Q: A glutamate on one helix of the target meets both chains of this antibody Fv. The target is a STAS/SEC14 domain-containing protein from Aequorivita.

Its sequence is: MIQLPLKLIELEFVKIEFYEHYMISTFIEGMILNNEDVYEIQQLAAGFYQDKPFGYISNRVNDYSRNLSPKSYNIQLPTMFAFAIVYKTDTSLRVANFEKFFIKAPFKTFQSLSEAKEWMRELSG

The starting antibody is: VH: QVQLVQSGAEVKKPGSSVKVSCKASGGTFSIVWWHWVRQAPGQGLEWIGRIFPEFDVTNYNQKFKGRATITADKSTSTAYMELSSLRSEDTAVYYCARGEETKSRYLAYWGQGTLVTVSS VL: QIQLTQSPSSLSASVGDRVTITCSASSSINYIYWYQQKPGKAPKAWIYYTNKLASGVPSRFSGSGSGTDYTLTISSLQPEDFATYYCQQRDGPLFTFGGGTKVEIK

Here is the predicted structure of the unmutated complex.
């Protein structure tokens, strides 16, 4: 069954798709992602899901830079049940493995978006 | 063309409240951040807070938390800022401002400003 | 909360002068934004992402900097550049402005 997002938000650095039980962020080529950008995504997630449990998928199909401190991973989303990264390159995978250190939720990396979506469906029930 | 038109000047007594409106036209209303900034006479710019109307998400400068309330009405494309327990030092021009649809980090469009004077 | 300190608070210069305004942050930031405000008018977006000119901004304006130290430069001051210039940054949801630099033409 083809599932369409319930809401689509396009910002200058990210495209965000909101599904019933998970969201997908796709980052824009050539942008420097910083703490403020991560915080903004967290705020929008909290606005959409409120108290509902959800999974988060970071879809890294484009090259972009990250300038993040540990404080950006202070996730203020107590209902986030999982964090997935979809990587395309060895560089993206190395960054993901570094980020795993700071993420407190169940964490996995995937080579395809479809695998990450399936994991989210399994966890939501 | 994005245009932001604010409500008219107000004179208020200490202890009262004021609600300033900002009507938007020419662009997306609900999926961008709307900001409020004030400027006391002869002083610099001071950020009050912002709202993302689609999800009703707000953030406030700590200085104003508890006194400022920012709301939006998607049906009229109007943002509001209410400031309670007014004091003489709240006398300022109050601006609404909007980010770019694709550039969320700066204040691309500004309203004309609303002078709020607090005097006994 | 990150504080921005602008220097000088005001200056007087002649048409044709090179003018430099500084903005110092209390801790490292990635980007600075600049606004021009003329008396009695709302601010206008002027420079974004440290060094990109907003639409309609003359090429005599430039921005630079990194870390904690940022500048706005006018290569050859013109009479229409009389204004107050504000720097701005964000830290998470918090937007902060510098105190402003008033540029006066002699």
């Amino acid at each position: 069954m083809i599932q369409l997002p319930l809401k689509l938000i396009e910002l200058e650095f990210v495209k965000i798709e909101f599904y019933e039980h998970y969201m997908i962020s796709t980052f824009i080529e050539g942008m420097i992602l910083n703490n403020e950008d991560v915080y903004e995504i967290q705020q929008l997630a909290a606005g959409f899901y409120q108290d509902k449990p959800f999974g988060y998928i970071s879809n890294r199909v484009n090259d972009y830079s990250r300038n993040l401190s540990p404080k950006s991973y202070n996730i203020q989303l107590p209902t986030m049940f999982a964090f997935a990264i979809v990587y395309k390159t060895d560089t993206s995978l190395r960054v993901a493995n570094f980020e795993k250190f700071f993420i407190k939720a169940p964490f996995k990396t995937f080579q395809s978006l479809s695998e990450a979506k399936e994991w989210m469906r399994e966890l939501s029930g | 063309q994005v245009q932001l038109v604010q409500s008219g000047a107000e004179v208020k007594k200490p202890g009262s409240s004021v609600k300033v409106s900002c009507k938007a036209s020419g662009g997306t209303f609900s999926i961008v951040w709307w900001h409020w900034v004030r400027q006391a006479p002869g002083q610099g710019l001071e950020w009050i807070g912002r709202i993302f109307p689609e999800f009703d998400v707000t953030n406030y400068n700590q200085k104003f938390k508890g006194r400022a309330t920012i709301t939006a009405d998607k049906s009229t494309s109007t943002a509001y800022m209410e400031l309670s327990s007014l004091r003489s030092e709240d006398t300022a021009v109050y601006y609404c401002a909007r980010g770019e649809e694709t550039k969320s980090r700066y204040l691309a469009y500004w309203g004309q400003g609303t002078l709020v004077t607090v005097s006994s | 909360q990150i504080q921005l300190t602008q220097s000088p608070s005001s200056l007087s210069a002649s048409v044709g002068d090179r003018v430099t305004i500084t903005c110092s942050a209390s801790s490292s930031i990635n980007y600075i934004y600049w606004y021009q405000q003329k008396p009695g008018k709302a601010p206008k977006a002027w420079i974004y992402y440290t060094n990109k000119l907003a639409s309609g901004v003359p090429s005599r304006f430039s921005g630079s900097g990194s870390g904690t130290d940022y500048t706005l430069t006018i290569s050859s001051l013109q009479p229409e550049d009389f204004a107050t210039y504000y720097c701005q940054q964000r830290d998470g949801p918090l937007f902060t402005f510098g105190g402003g630099t008033k540029v006066e033409i002699k």

How should I read this series of variants?

A: Every verdict on binding comes from a modelled interface, so structures and outcomes alike are computed, not measured. Numbering is sequential along each chain, which makes that glutamate the target's E40. Each candidate is built on and compared with the template, meaning the best design so far.

Q: The first candidate is heavy-chain E101P, in CDR-H3, where the glutamate only grazes the target's E10 and L11. What happens?

A: It is predicted to be tolerated, with no real gain, so the template stays. The proline brushes the target's L11 and E12, while heavy-chain R50 trades a hydrogen bond to target Q43 for a salt bridge with E40. Probably neither side chain at 101 contributes much directly.

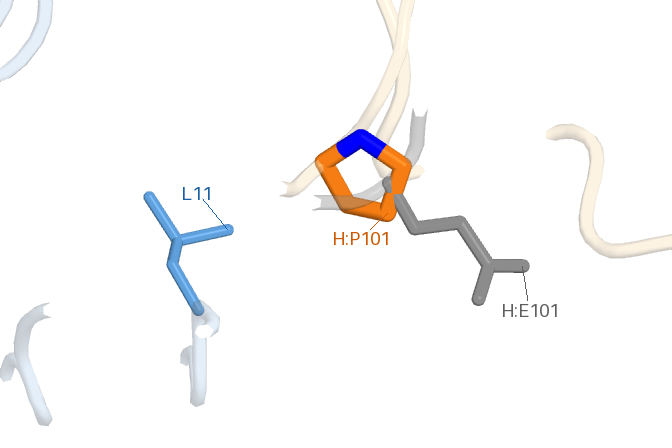
Heavy-chain E101P is shown near target L11, with the old side chain gray, the new one orange and the target blue. Each close-up shows one of several predicted models, with close polar atoms joined by dashes; the description keeps to bonds found in a majority of the models.

Q: What about heavy-chain E54Q+K103N with light-chain G92Y?

A: E54 forms a salt bridge with the target's K7, K103 makes a backbone hydrogen bond to target E12, and G92 lies at the edge of target E36 and Y39. Computed binding goes down sharply. No reliable pose emerges. Losing the charge pair or crowding the helix with tyrosine could be responsible, but the mutations cannot be separated.

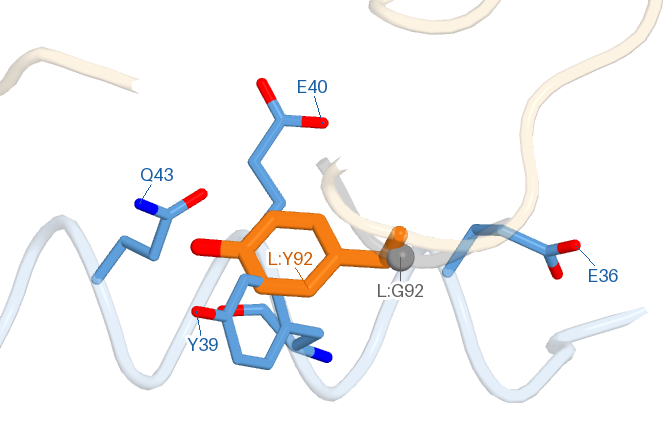
Light-chain G92Y is overlaid on the template's pose beside target E36, Y39, E40 and Q43.

Q: And heavy-chain E54H with light-chain D91N+G92N? E54 pairs with target K7, D91 sits near the like-charged target E36, and G92 skims the same helix.

A: The predicted effect is strongly negative, and the antibody's placement becomes uncertain. Any relief from neutralizing D91 seems outweighed, perhaps by the lost salt bridge or the loss of glycine's backbone freedom.

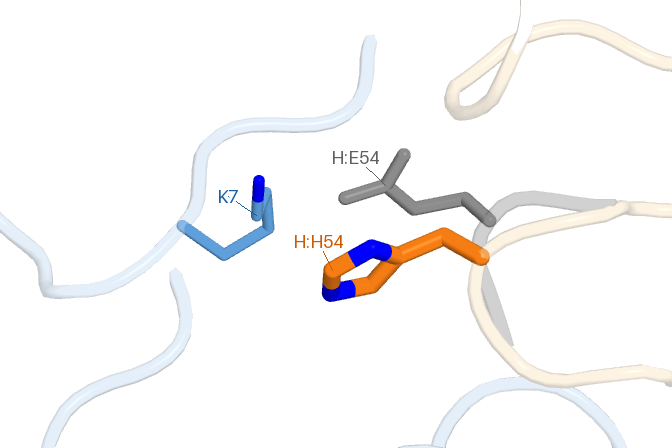
Heavy-chain E54H appears with target K7.

Q: Heavy-chain W33, in CDR-H1, rests against the target's E40 and hydrogen-bonds to it. How does W33R fare?

A: It is expected to hurt badly. Arginine could in principle pair with E40, yet no convincing complex forms. The likely lesson is that this spot needs the flat, rigid indole, which an opposite charge cannot replace.

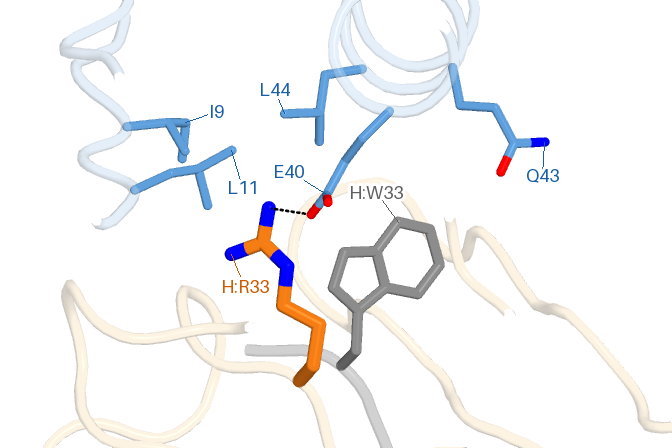
Heavy-chain W33R is drawn among target I9, L11, E40, Q43 and L44.

Q: Take heavy-chain F55Y+T58Q with light-chain P93A. What do those positions do?

A: F55, in CDR-H2, nestles among the target's K7, I9, F18, L44, G47 and F48. T58 hardly reaches target Q43, and P93 leans on target Y39. The modelled interface deteriorates severely, leaving no trustworthy contacts to read. Burying a hydroxyl in a mostly hydrophobic pocket is a plausible cause, though either other mutation may contribute.

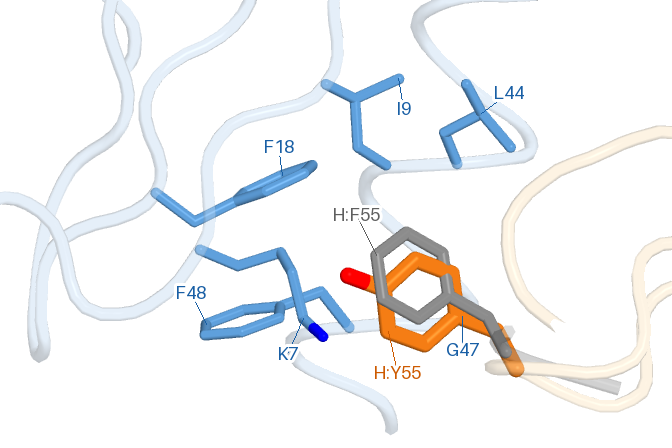
Heavy-chain F55Y is surrounded by target K7, I9, F18, L44, G47 and F48.

Q: Heavy-chain R50L replaces a CDR-H2 arginine that hydrogen-bonds to the target's Q43. What is the prediction?

A: Computed binding goes up, and this becomes the template. The leucine makes no lasting target contact, but heavy-chain W33 now lies against target Q43 and L44, and heavy-chain R105 against target E36, while some packing elsewhere is lost. The benefit looks indirect, perhaps from giving W33 room in this particular setting.

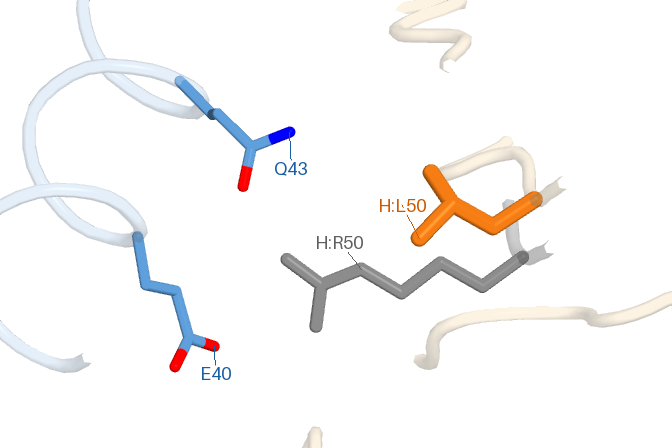
Heavy-chain R50L is shown beside target E40 and Q43.

Q: On that template, what does heavy-chain E54Q+F55W+V57N do?

A: These CDR-H2 residues hold, respectively, the target's K7, the pocket around its F18, and its G47. The combination is predicted to be very damaging, with no dependable pose. Tryptophan may be too large, asparagine too polar, or the missing charge decisive.

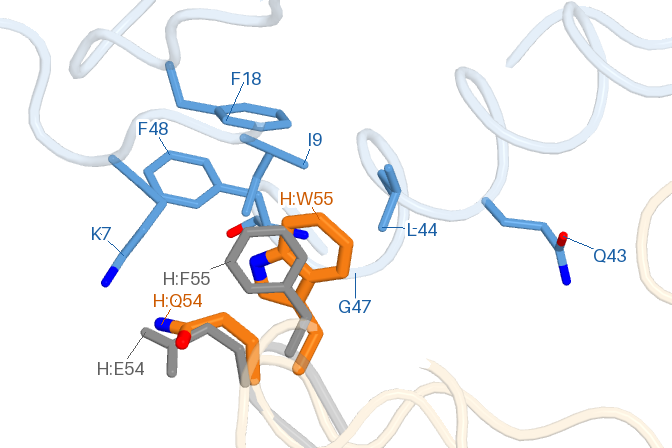
Heavy-chain F55W and E54Q are overlaid on the template's pose, facing target residues including K7, I9, F18 and L44.

Q: Heavy-chain G99, in CDR-H3, has no consistent contact with the target. What comes of G99D?

A: The predicted effect is negative, so the template stays. The aspartate makes no stable target contact either. Light-chain R90 loses a hydrogen bond to target Q43, and light-chain N30 shifts from target N34 to N35. That suggests an effect within the antibody, which could depend on the surrounding residues.

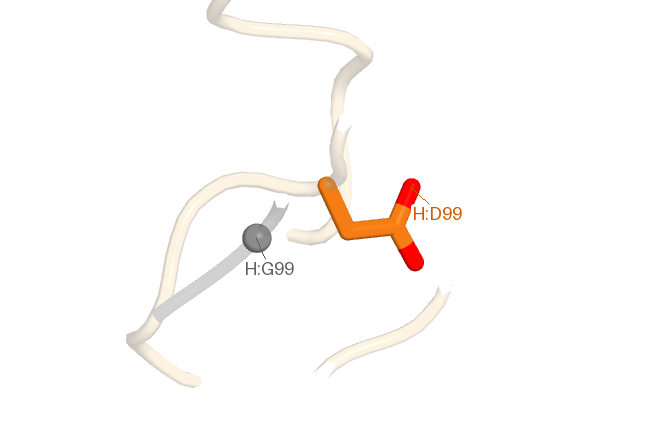
Heavy-chain G99D is shown with no target residue close enough to draw.

Q: And light-chain N30E, in CDR-L1, where the asparagine now sits against the target's N34?

A: Computed binding is about level, and the mutation is not kept. The glutamate hydrogen-bonds to target N35 and to the backbone of N35 and E36, but also approaches E36's negative charge. The new bonds and the repulsion may cancel.

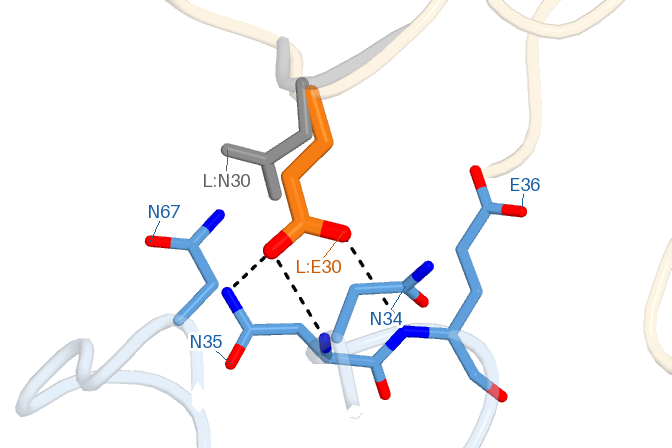
Light-chain N30E appears with target N34, N35, E36 and N67.

Q: In this template, heavy-chain K103 only brushes the target's E12. What about K103A?

A: It is expected to hurt a great deal. Alanine brushes E12 too, so the contacts do not explain the drop. Possibly a long, positive side chain matters near this acidic surface even without a fixed partner.

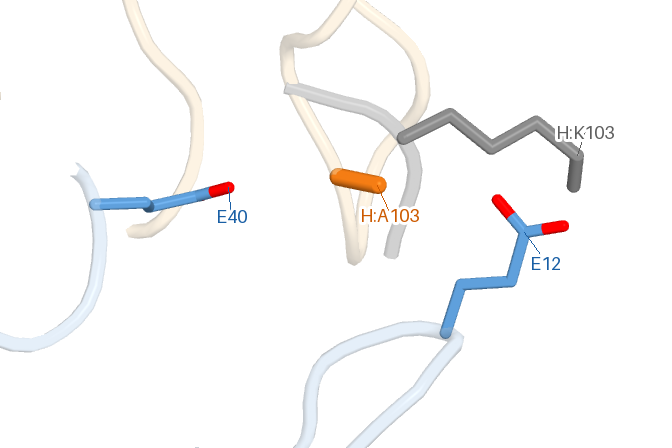
Heavy-chain K103A is drawn with target E12 and E40.

Q: Heavy-chain N59, in CDR-H2, currently has only marginal contact with the target's Q43. How does N59T compare?

A: The modelled interface is essentially no better or worse, and N59 stays. Threonine does hydrogen-bond to Q43, but exchanging one small polar residue for another probably yields little when water competes for the same partners.

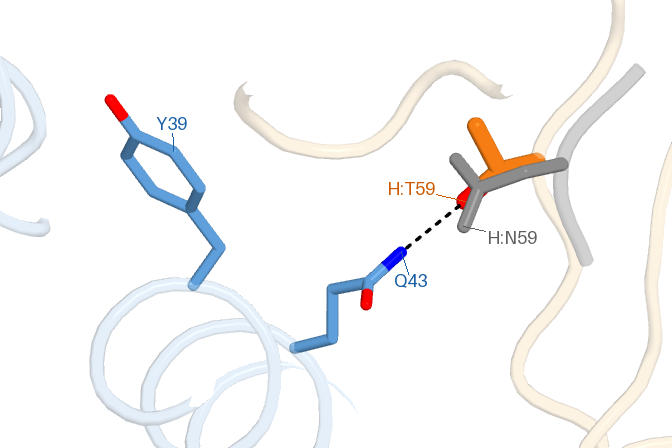
Heavy-chain N59T is shown near target Y39 and Q43.

Q: What does heavy-chain F52V do, given that this CDR-H2 ring lies on the target's L44?

A: Computed binding goes down steeply, and the complex has no well-defined arrangement. Valine is hydrophobic too, but is presumably too short to cover L44 or support the loop as the ring does.

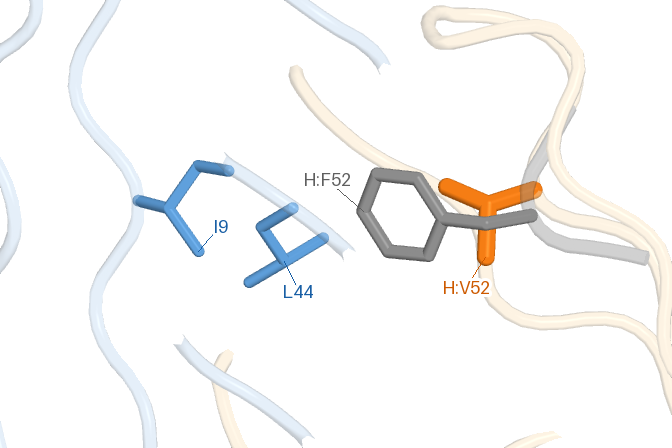
Heavy-chain F52V faces target I9 and L44.

Q: Heavy-chain R105, in CDR-H3, lies along the target's E36 and D37 and forms a salt bridge with D37. What is the verdict on R105D?

A: It is predicted to be highly damaging. No credible pose remains, most likely because the reversal turns attraction to this acidic stretch of helix into repulsion.

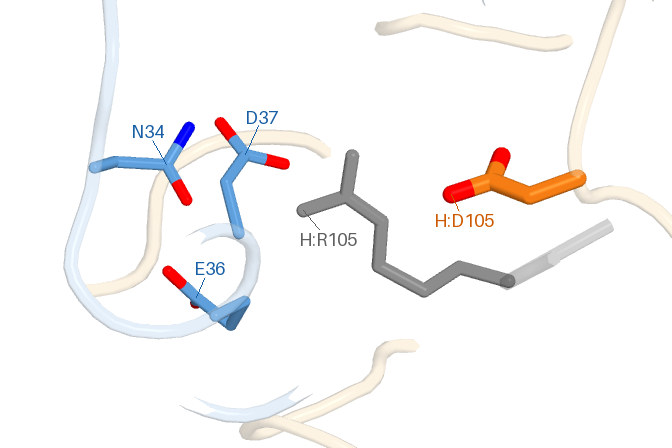
Heavy-chain R105D is overlaid on the template's pose beside target N34, E36 and D37.

Q: Consider heavy-chain L50R+G99D+E101P. None of the three template residues holds a steady target contact. What results?

A: The modelled interface improves, and all three mutations enter the template. R50 just reaches target Q43, P101 skims target E12 and F13, and D99 stays off the target. Light-chain N30 gains a hydrogen bond to the backbone of target N67.

These contacts explain little. Separately, leucine outranks arginine at 50, G99D is unfavorable alongside L50, and E101P is neutral, so the positions appear to depend on one another. Perhaps R50 balances D99's charge while proline shapes the loop, but no single mutation earns the credit.

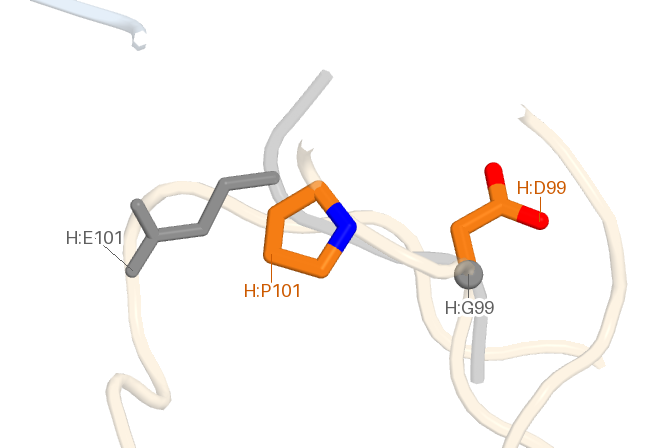
Heavy-chain E101P and G99D are shown with no target residue near enough to draw.

Q: Heavy-chain K103 now touches the target's I28 and makes a backbone hydrogen bond to its E12. What about K103R?

A: It is predicted to be advantageous and is carried forward. Arginine keeps both contacts, rests against target F13 and hydrogen-bonds to the backbone of target G30. Heavy-chain W33 loses its packing on target E40, and light-chain N30 its bond to target N67. The broad guanidinium probably engages these target loops better than lysine while keeping the charge that alanine lacks.

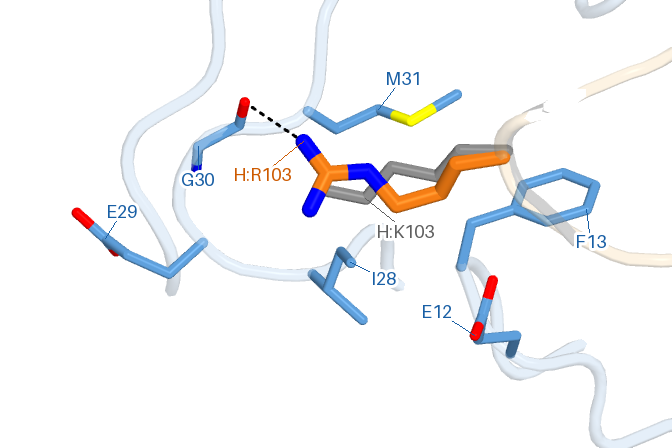
Heavy-chain K103R is drawn among target E12, F13, I28, E29, G30 and M31.

Q: Which design comes out best overall?

A: The one carrying heavy-chain G99D+E101P+K103R, with R50 as at the start. Its interface is modelled with confidence, and its predicted binding is far better than the starting antibody's.

Its sequence is: VH: QVQLVQSGAEVKKPGSSVKVSCKASGGTFSIVWWHWVRQAPGQGLEWIGRIFPEFDVTNYNQKFKGRATITADKSTSTAYMELSSLRSEDTAVYYCARDEPTRSRYLAYWGQGTLVTVSS VL: QIQLTQSPSSLSASVGDRVTITCSASSSINYIYWYQQKPGKAPKAWIYYTNKLASGVPSRFSGSGSGTDYTLTISSLQPEDFATYYCQQRDGPLFTFGGGTKVEIK

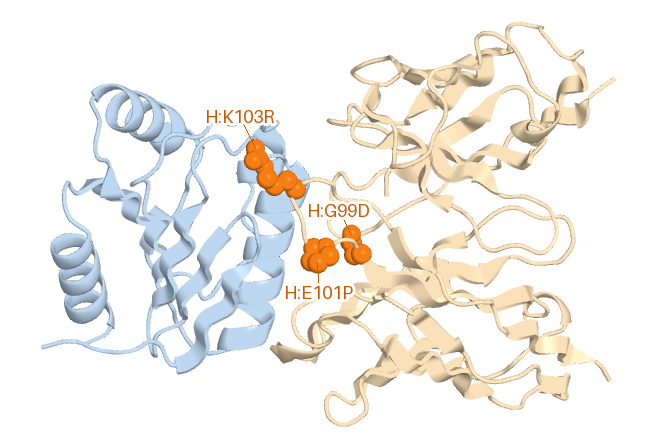
The whole final complex shows the target in pale blue and the antibody in pale orange, with heavy-chain D99, P101 and R103 as orange spheres.

Q: So what does this target want from a binder?

A: The predictions favor aromatic rings over the patch where its strands meet a helix: heavy-chain W33 at target E40 and Q43, F52 on target L44, and F55 in the pocket around target F18. Beside them, heavy-chain E54 pairs with target K7. The case for F55 and E54 is less direct, since they change only in combinations.

They also favor long, positive side chains in CDR-H3, with heavy-chain R105 bridging to target E36, D37 and E40, and R103 reaching target F13, I28 and G30. Light-chain R90 and D91 add salt bridges to target E36 and K71 respectively, and light-chain P93 covers target Y39. Heavy-chain R50, D99 and P101 are best treated as a set.

The predictions argue against replacing heavy-chain W33 with arginine, shrinking heavy-chain positions 52 or 103, putting an acid at heavy-chain 105, or counting on an extra hydrogen bond alone to improve the interface.